Scientist: The target is a type 1 fimbrial protein from Acinetobacter guerrae, and its site mixes greasy side chains with strand backbone that needs hydrogen-bond partners. How does a small protein cover the one while satisfying the other? We begin with a 68-residue minibinder.

Target sequence: MNKVNQILKYISPVLLFIPACTTHADVLVNVTAQMISPACVLYSADQTSPLKLDFGNVQLKSVGEADSSKNFSLIIEGCDFAKDLSIVLSPKSSGVLLYNGRNILATTIDGLGIDLSVMNNNTTQALEVSKKQKITPTAIDGSKYGIQLKADLVNSVPLDQLKAGPFSSSVTITVTYL

Starting binder: DDYEIVIEFDEEDGKYILNVELYRNGELIEERELTFDRYRDMVRAALRIAKELMEKYPDAKQKQIINF

In silico complex, binder last:
């Protein structure tokens, strides 16, 4: 026997009896599994590419209110959904904004941020950026799962200190096994 | 070595554009751009390419870009 590697967590012990005339009656059951993490593809349920969330013309008075909130859905395909999954949000263009003790996605407007949440049936899970966070996608069909998200525009400064005008942000999403 | 696979979906002139980048230790070492007429064909290609790269680089991290 050349090599013993990782046995999966559902090991079935097979006891082999060898005639008693040998002191090497042990049979080592070698289970070698090289687990390659299945590739995940994350994409917009709305089939927009890249995924763009357009807040449109938002009045400054509406920042922090429901009128500045957007719901969107992501589809995850190809993962092993029997395993626990996690998400990491990595800001790409505008960095991090501290909002109510949480690190959220900044925008090109100082003091304006995007607070991302995962919506589960009866609960909302607020997400921080740069943090590995467990997610529980919801089954759609055999190979596709969904994540329901909400993006809220929020202000970390008084509204009269926000500059009017266009804004943008971007984020890299990593989905991994926990 | 630390490998990273970055997948980006885009749309231009009614076409869907798949860009796949492979980084090694933060340096871009491979880039593919493919164009499709249908969104589902872009998704299928992304799954195929990601699987091929993960088989070659089993510890690679996979990322998706979302713009706001």
């Amino acid at each position: 026997m050349n090599k013993v590697n990782q046995i999966l967590k559902y090991i079935s012990p097979v006891l082999l009896f060898i005639p008693a005339c040998t002191t090497h009656a042990d049979v080592l059951v070698n289970v070698t599994a090289q687990m390659i993490s299945p590739a995940c593809v994350l994409y917009s349920a709305d089939q927009t590419s890249p995924l763009k969330l357009d807040f449109g013309n938002v009045q400054l008075k509406s920042v922090g209110e429901a009128d500045s909130s957007k719901n969107f859905s992501l589809i995850i395909e190809g993962c092993d959904f029997a395993k626990d999954l996690s998400i990491v949000l990595s800001p790409k263009s505008s960095g991090v904004l501290l909002y109510n003790g949480r690190n959220i996605l900044a925008t090109t407007i100082d003091g304006l941020g995007i607070d991302l949440s995962v919506m589960n049936n009866n609960t909302t899970q607020a997400l921080e950026v740069s943090k590995k966070q467990k997610i529980t996608p919801t089954a759609i069909d055999g190979s596709k799962y969904g994540i329901q998200l909400k993006a809220d525009l929020v202000n970390s400064v008084p509204l009269d200190q926000l500059k009017a005008g266009p804004f943008s942000s971007s984020v890299t999403i990593t989905v991994t096994y926990l | 070595d630390d490998y990273e696979i970055v997948i980006e979906f885009d749309e231009e002139d009614g076409k869907y554009i798949l860009n796949v980048e492979l980084y090694r230790n933060g340096e871009l070492i491979e880039e593919r751009e493919l164009t499709f007429d249908r969104y589902r064909d872009m998704v299928r290609a992304a799954l195929r390419i990601a699987k091929e790269l993960m088989e070659k680089y089993p510890d690679a991290k996979q990322k998706q870009i979302i713009n706001f």

Colleague: Initially, the binder's first helix lies over the target's A39, V41 and Y43, while its fourth strand reaches from the target's C40 to F72 and V171. The structures are computed, not measured, and so is each change in binding, which comes from how a predictive model scores that mutant's interface.

Scientist: What does L47→N + I65→E do to the binder?

Colleague: It comes out behind in the prediction, so the start remains the parent sequence. L47, on the helix, rests against the target's V41 and E77, and I65, on the fourth strand, grazes the target's K92 and T172. The mutant cannot be placed reliably. A polar amide probably suits the target's valine poorly, though either mutation could be responsible.

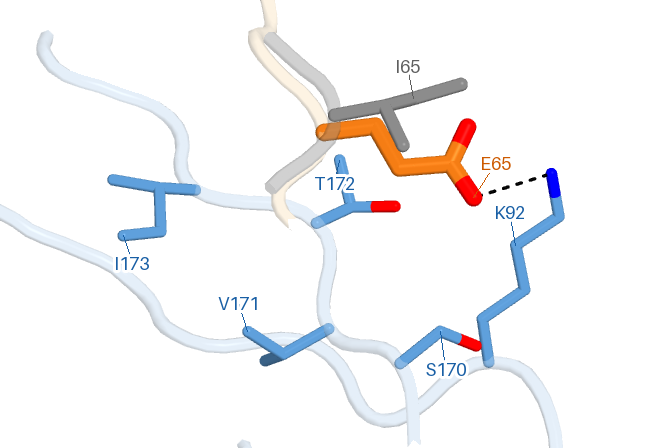
The binder's I65→E is shown with the old side chain in gray, the new one in orange and target residues, including K92 and T172, in blue. Here and below, any dashes link polar atoms that lie close in one sampled model; the description keeps to bonds found in a majority of the models.

Scientist: And L47→F + F68→M?

Colleague: Computed binding goes up sharply, and this becomes the parent sequence. F47 keeps leucine's contacts and also reaches the target's Y43, plausibly because a ring offers a broader face. At the binder's end, F68 lay against the target's L53, F72, L116 and V171; M68 meets the target's F72 and I173 and forms a backbone hydrogen bond with its V171. The whole binder shifts, too. Its Y39 now bonds to the backbone of the target's S44, its K63 reaches the target's T176, and its E11 loses a backbone bond to the target's S49. Neither mutation can take the credit alone.

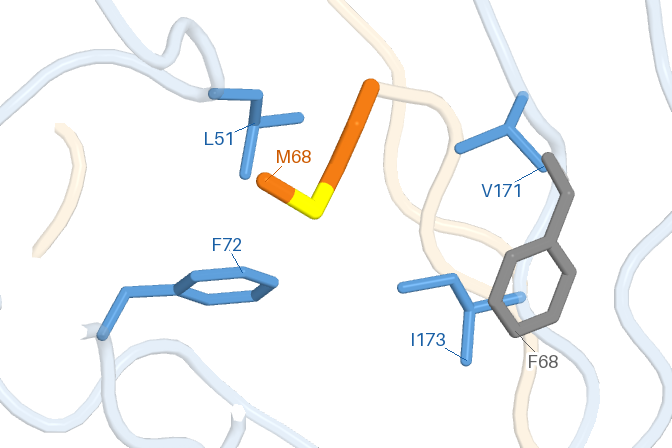
F68→M is shown among the target's L51, F72, V171 and I173, with the old binder laid onto the new pose.

Scientist: How about K51→R + M54→K, both on the helix?

Colleague: That mutant is superior by the score, and both mutations carry forward. R51 only brushes the target's A39, as lysine did. M54 sat against the target's S37, whereas K54 just skims that serine and the neighboring P38. Elsewhere, the binder's Y39 trades the target's Y43 for P50, and M68 loses the target's I173. Lysine may suit a partly exposed position better than methionine, but the contacts offer no clear explanation.

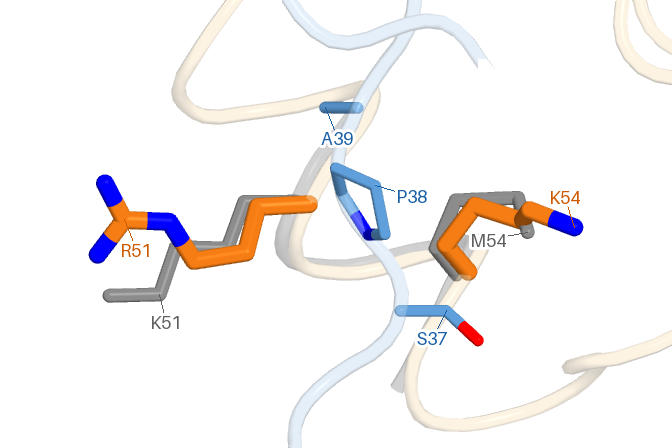
K51→R + M54→K appears beside the target's S37, P38 and A39.

Scientist: What happens with A50→V + D59→G?

Colleague: It falls far behind in the prediction and is dropped. On the helix, V50 touches the target's A39 just as alanine did, and loop position 59 has no lasting target contact either way. The binder's K54 gains hydrogen bonds to the target's S37 and P38, but its D10 and E11 lose salt bridges to the target's K92 and K52, and its Y16 leaves the target's P50. Glycine might loosen the loop, though this pair cannot separate the two effects.

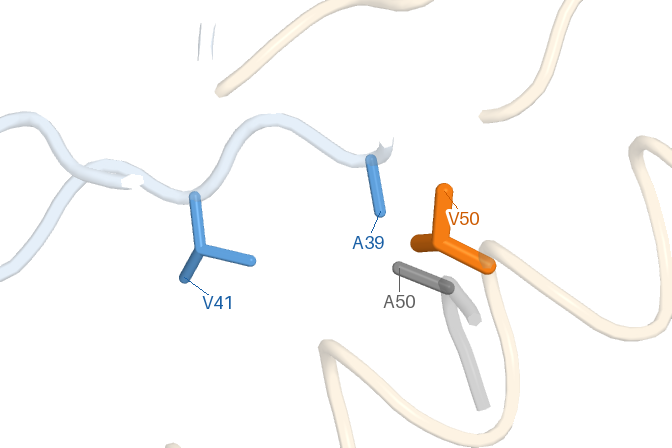
A50→V is shown with the target's A39 and V41.

Scientist: What about F47→I + E55→D?

Colleague: Computed binding goes down steeply, so the parent sequence stands. I47 still meets the target's V41 and E77 but misses its Y43. Farther along the helix, D55 hydrogen-bonds to the target's S37, where E55 leaned on the target's I36. The binder regains some of its starting contacts while losing the same salt bridges and proline contact as the previous mutant. This fits a role for the ring at 47 without isolating it.

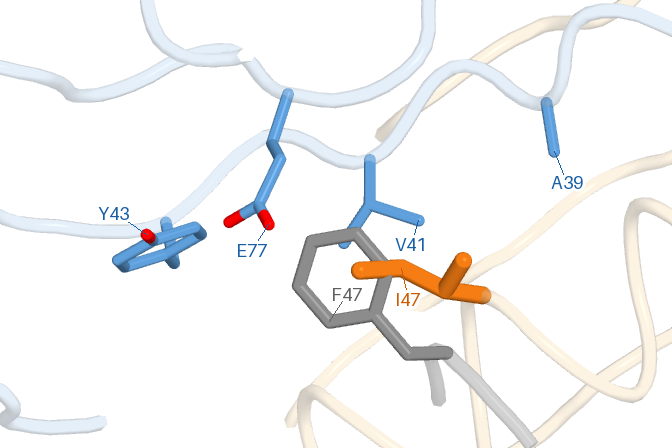
F47→I is drawn against the target's A39, V41, Y43 and E77.

Scientist: And Y16→M + R40→L?

Colleague: It is about level by the score, and neither mutation is kept. Y16, on the second strand, covers the target's P50 and L51, while M16 hardly reaches that leucine. On the helix, L40 settles against the target's Q47, which arginine only grazed, so gain and loss may cancel. The binder's E11 also loses its salt bridge to the target's K52, suggesting that this pairing is dispensable.

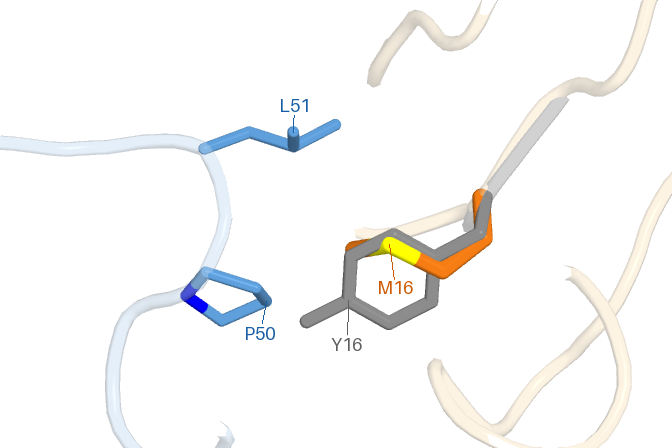
Y16→M appears next to the target's P50 and L51.

Scientist: How does F9→M + A50→V + Q62→T fare?

Colleague: It comes out ahead in the prediction and becomes the parent sequence. M9, on the first strand, lies against the target's Y43 as phenylalanine did. V50 extends alanine's contact with the target's A39 to its V41. T62, on the fourth strand, stays against the target's C40 but gives up glutamine's hydrogen bond to that backbone. Fuller nonpolar packing at 50 may help, although the credit belongs to the trio. Valine is evidently acceptable here, which points to D59→G, or that particular combination, for the earlier loss.

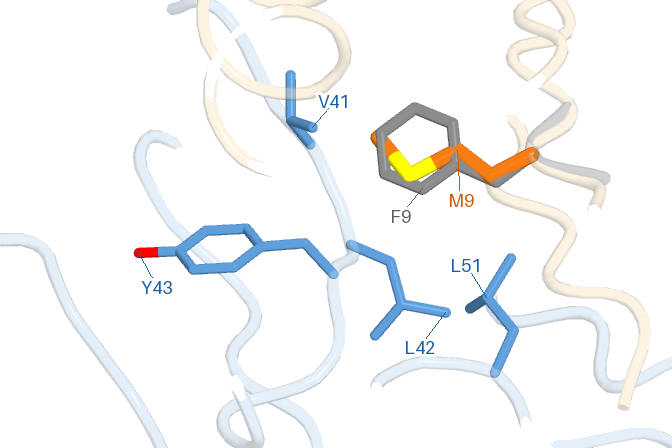
F9→M is shown near the target's V41, L42, Y43 and L51.

Scientist: What comes of F47→W + M68→Q?

Colleague: It is far inferior by the score and is discarded. In the parent sequence, F47 spans the target's A39, V41, Y43 and E77, and M68 nestles against the target's L51 and F72. No dependable arrangement emerges for the mutant, so I can only infer that tryptophan is too bulky, or that glutamine is too polar for those greasy neighbors.

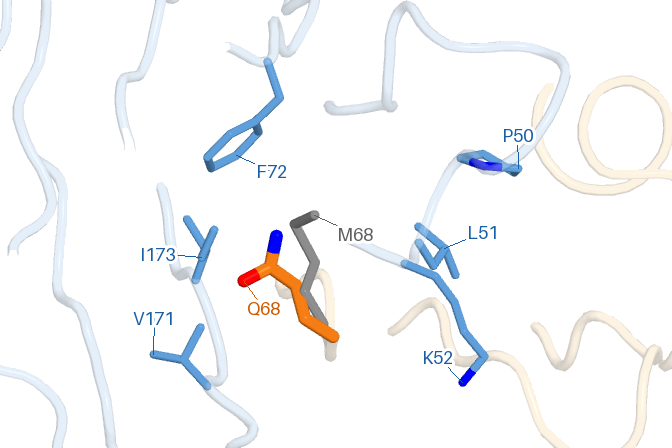
M68→Q is laid onto the earlier design's pose, near the target's L51, F72, V171 and I173.

Scientist: And E11→D + Y16→F + E55→S?

Colleague: Computed binding goes down, leaving the parent sequence unchanged. E11, on the first strand, lies along the target's L51 and K52, whereas D11 forms a salt bridge with that lysine. F16 keeps tyrosine's contact with the target's P50, and position 55 skims the target's S37 either way. The binder's R51 gains the target's I36, while its I65 loses the target's T174. These changes don't clearly explain the decline, but an added salt bridge is no guarantee of improvement.

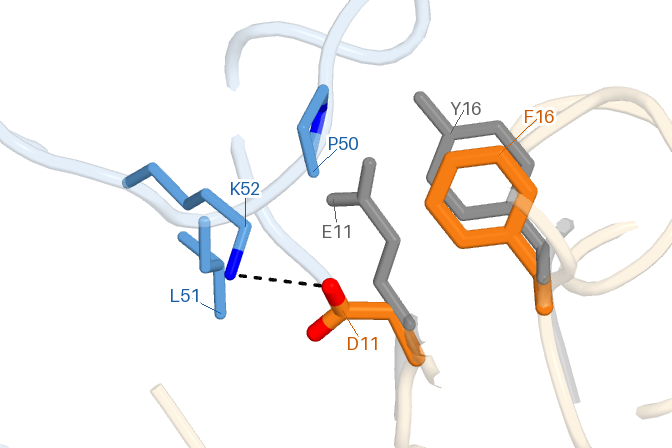
E11→D + Y16→F is shown with the target's P50, L51 and K52.

Scientist: What does D10→N + Q64→K give?

Colleague: A mutant that trails far behind in the prediction and is not kept. D10, on the first strand, now only brushes the target's L51 and K92. Q64, on the fourth, is much more involved: it lies across the target's C40, V41 and L42, hydrogen-bonds to that cysteine's backbone, and pairs backbone to backbone with the target's V175. The mutant's placement is uncertain. Putting a charge where a neutral amide fits so closely seems the likelier problem, though both mutations could contribute.

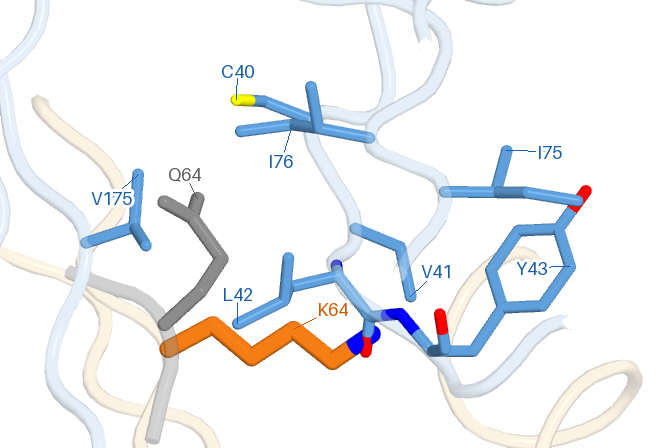
Q64→K is laid onto the earlier design's pose, among target residues including C40, V41, L42 and V175.

Scientist: How about T62→V + M68→F?

Colleague: By the score it is greatly inferior, so the parent sequence stays. T62 sits on the target's C40, and valine would keep its shape but remove its hydroxyl. M68 combines nonpolar contacts with a backbone bond to the target's V171. The new contacts cannot be trusted. Phenylalanine was accommodated in the starting binder, so any difficulty with it probably depends on context, perhaps a rigid ring fitting the shifted arrangement less well than flexible methionine.

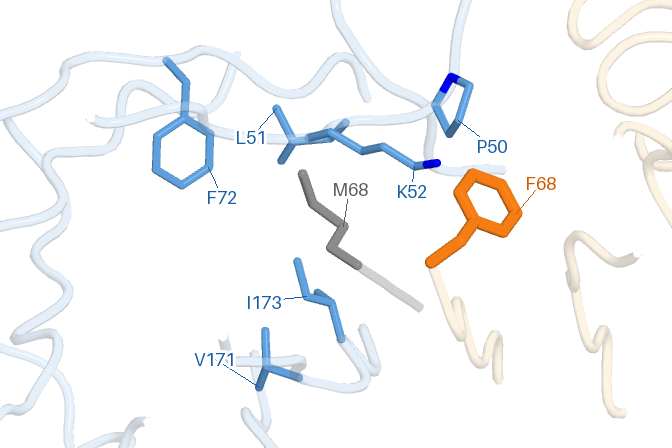
M68→F appears with target residues including L51, F72, V171 and I173.

Scientist: And I7→E + E11→I + R51→F?

Colleague: Computed binding drops a long way, and none of these is retained. Beforehand, I7 on the first strand grazes the target's C40, E11 rests on the target's L51 and K52, and R51 lightly touches the target's I36, S37 and A39. Afterward there is no convincing placement. Charging a nonpolar position while making two charged ones greasy could disturb the binder's own fold, but the contacts cannot settle that.

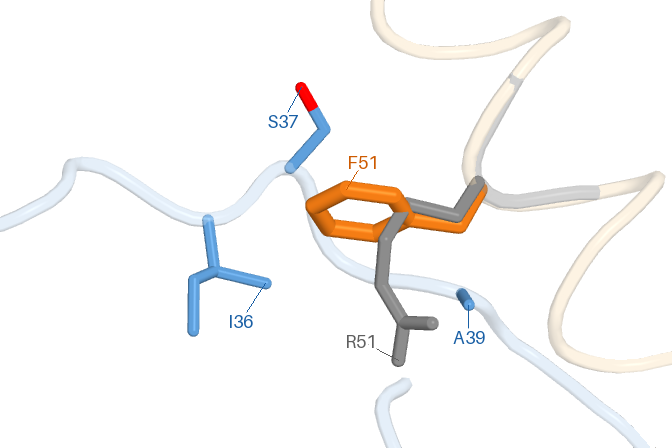
R51→F is laid onto the earlier design's pose beside the target's I36, S37 and A39.

Scientist: What about K63→L + I65→Y, on the fourth strand?

Colleague: The prediction puts it far behind, and the parent sequence holds. K63 lies over the target's T174 and T176, and I65 also meets the target's T174. The mutant has no reliable position. Lysine may suit these threonines by offering a carbon chain with a water-friendly tip, while tyrosine may be too large to replace isoleucine.

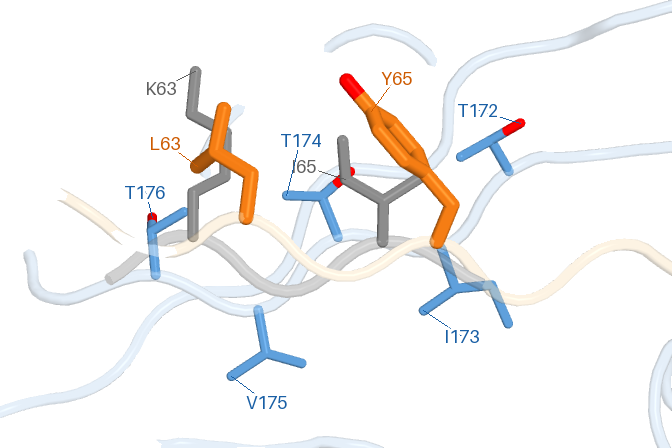
K63→L + I65→Y is laid onto the earlier design's pose along the target's T172 to T176.

Scientist: And F47→W + I66→L?

Colleague: It is much inferior by the score and is set aside. F47 covers the patch around the target's V41. I66, on the fourth strand, presses on the target's L42 and Y43 and pairs with the backbone of its I173. Where the mutant sits is unresolved. Tryptophan again may crowd the patch, and leucine lacks the branching near the backbone that helps isoleucine favor a strand.

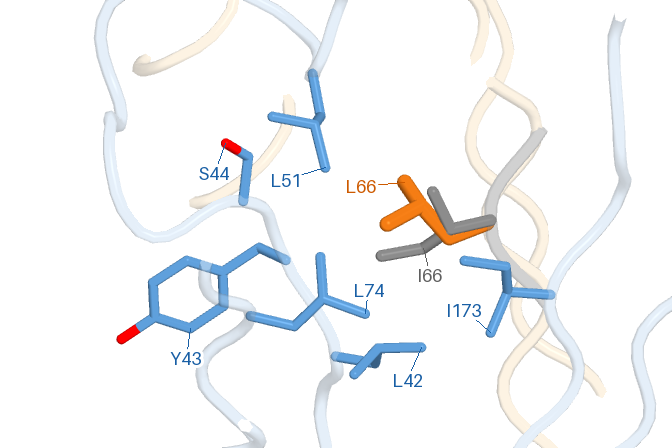
I66→L is shown among target residues including L42, Y43, L74 and I173.

Scientist: What happens with M9→E + I66→L + M68→Y?

Colleague: Computed binding goes down heavily, and the parent sequence is kept. All three original side chains make nonpolar contacts: M9 with the target's Y43, I66 with the target's L42 and Y43, and M68 with the target's L51 and F72. The model finds no trustworthy complex for the mutant. A buried charge at 9 or an awkward ring at 68 could explain it. I66→L is suspect again, but never appears alone.

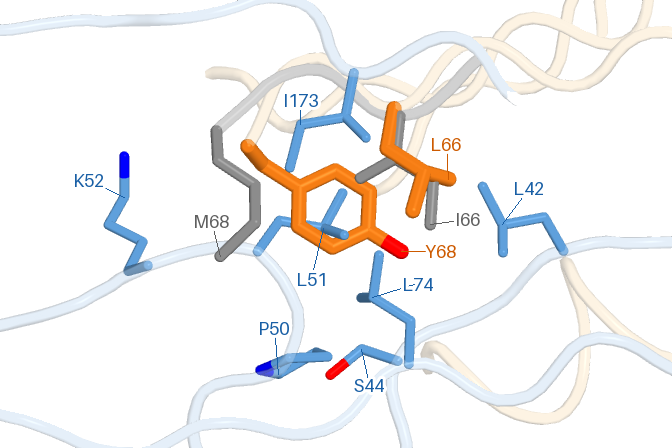
I66→L + M68→Y is laid onto the earlier design's pose near the target's L42, L51, L74 and I173.

Scientist: Which design is best overall?

Colleague: The one carrying F9→M + L47→F + A50→V + K51→R + M54→K + Q62→T + F68→M. It comes out far ahead of the start in the prediction, and its interface is modelled with confidence.

Final binder: DDYEIVIEMDEEDGKYILNVELYRNGELIEERELTFDRYRDMVRAAFRIVRELKEKYPDAKTKQIINM

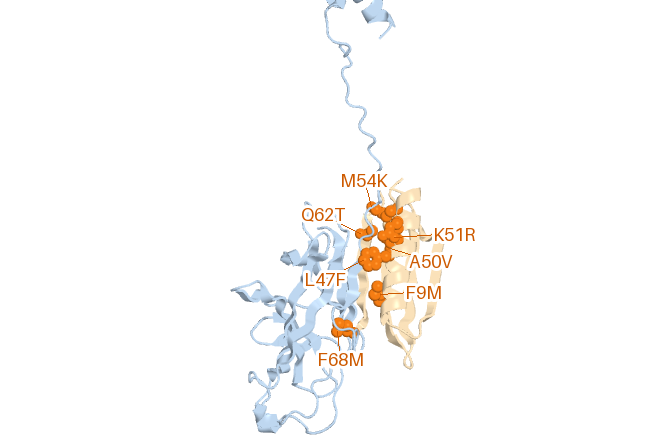
The whole final complex is shown with the target in pale blue, the binder in pale orange and side chains that differ from the start as orange spheres.

Scientist: So what does this target want from a binder?

Colleague: The predictions favor a strand that pairs with the target's own, with the binder's Q64, I66 and M68 bonding to the backbone of the target's V175, I173 and V171. The preferred side chains are a neutral amide at 64, isoleucine at 66 and a flexible nonpolar chain at 68. Alternating with them, the binder's K63, I65 and N67 meet the target's row of threonines.

They also favor nonpolar cover for the target's A39, V41 and Y43, supplied by the binder's F47 together with its M9, V43, A46 and V50. Aromatic rings at binder positions 16 and 39 meet the target's P50.

They disfavor mutants that put charge at 9 or 64, glutamine or a ring at 68, or something smaller or larger than phenylalanine at 47, and they give little reason to chase a salt bridge to the target's K52. Because every mutant combines mutations, each of these preferences remains an inference.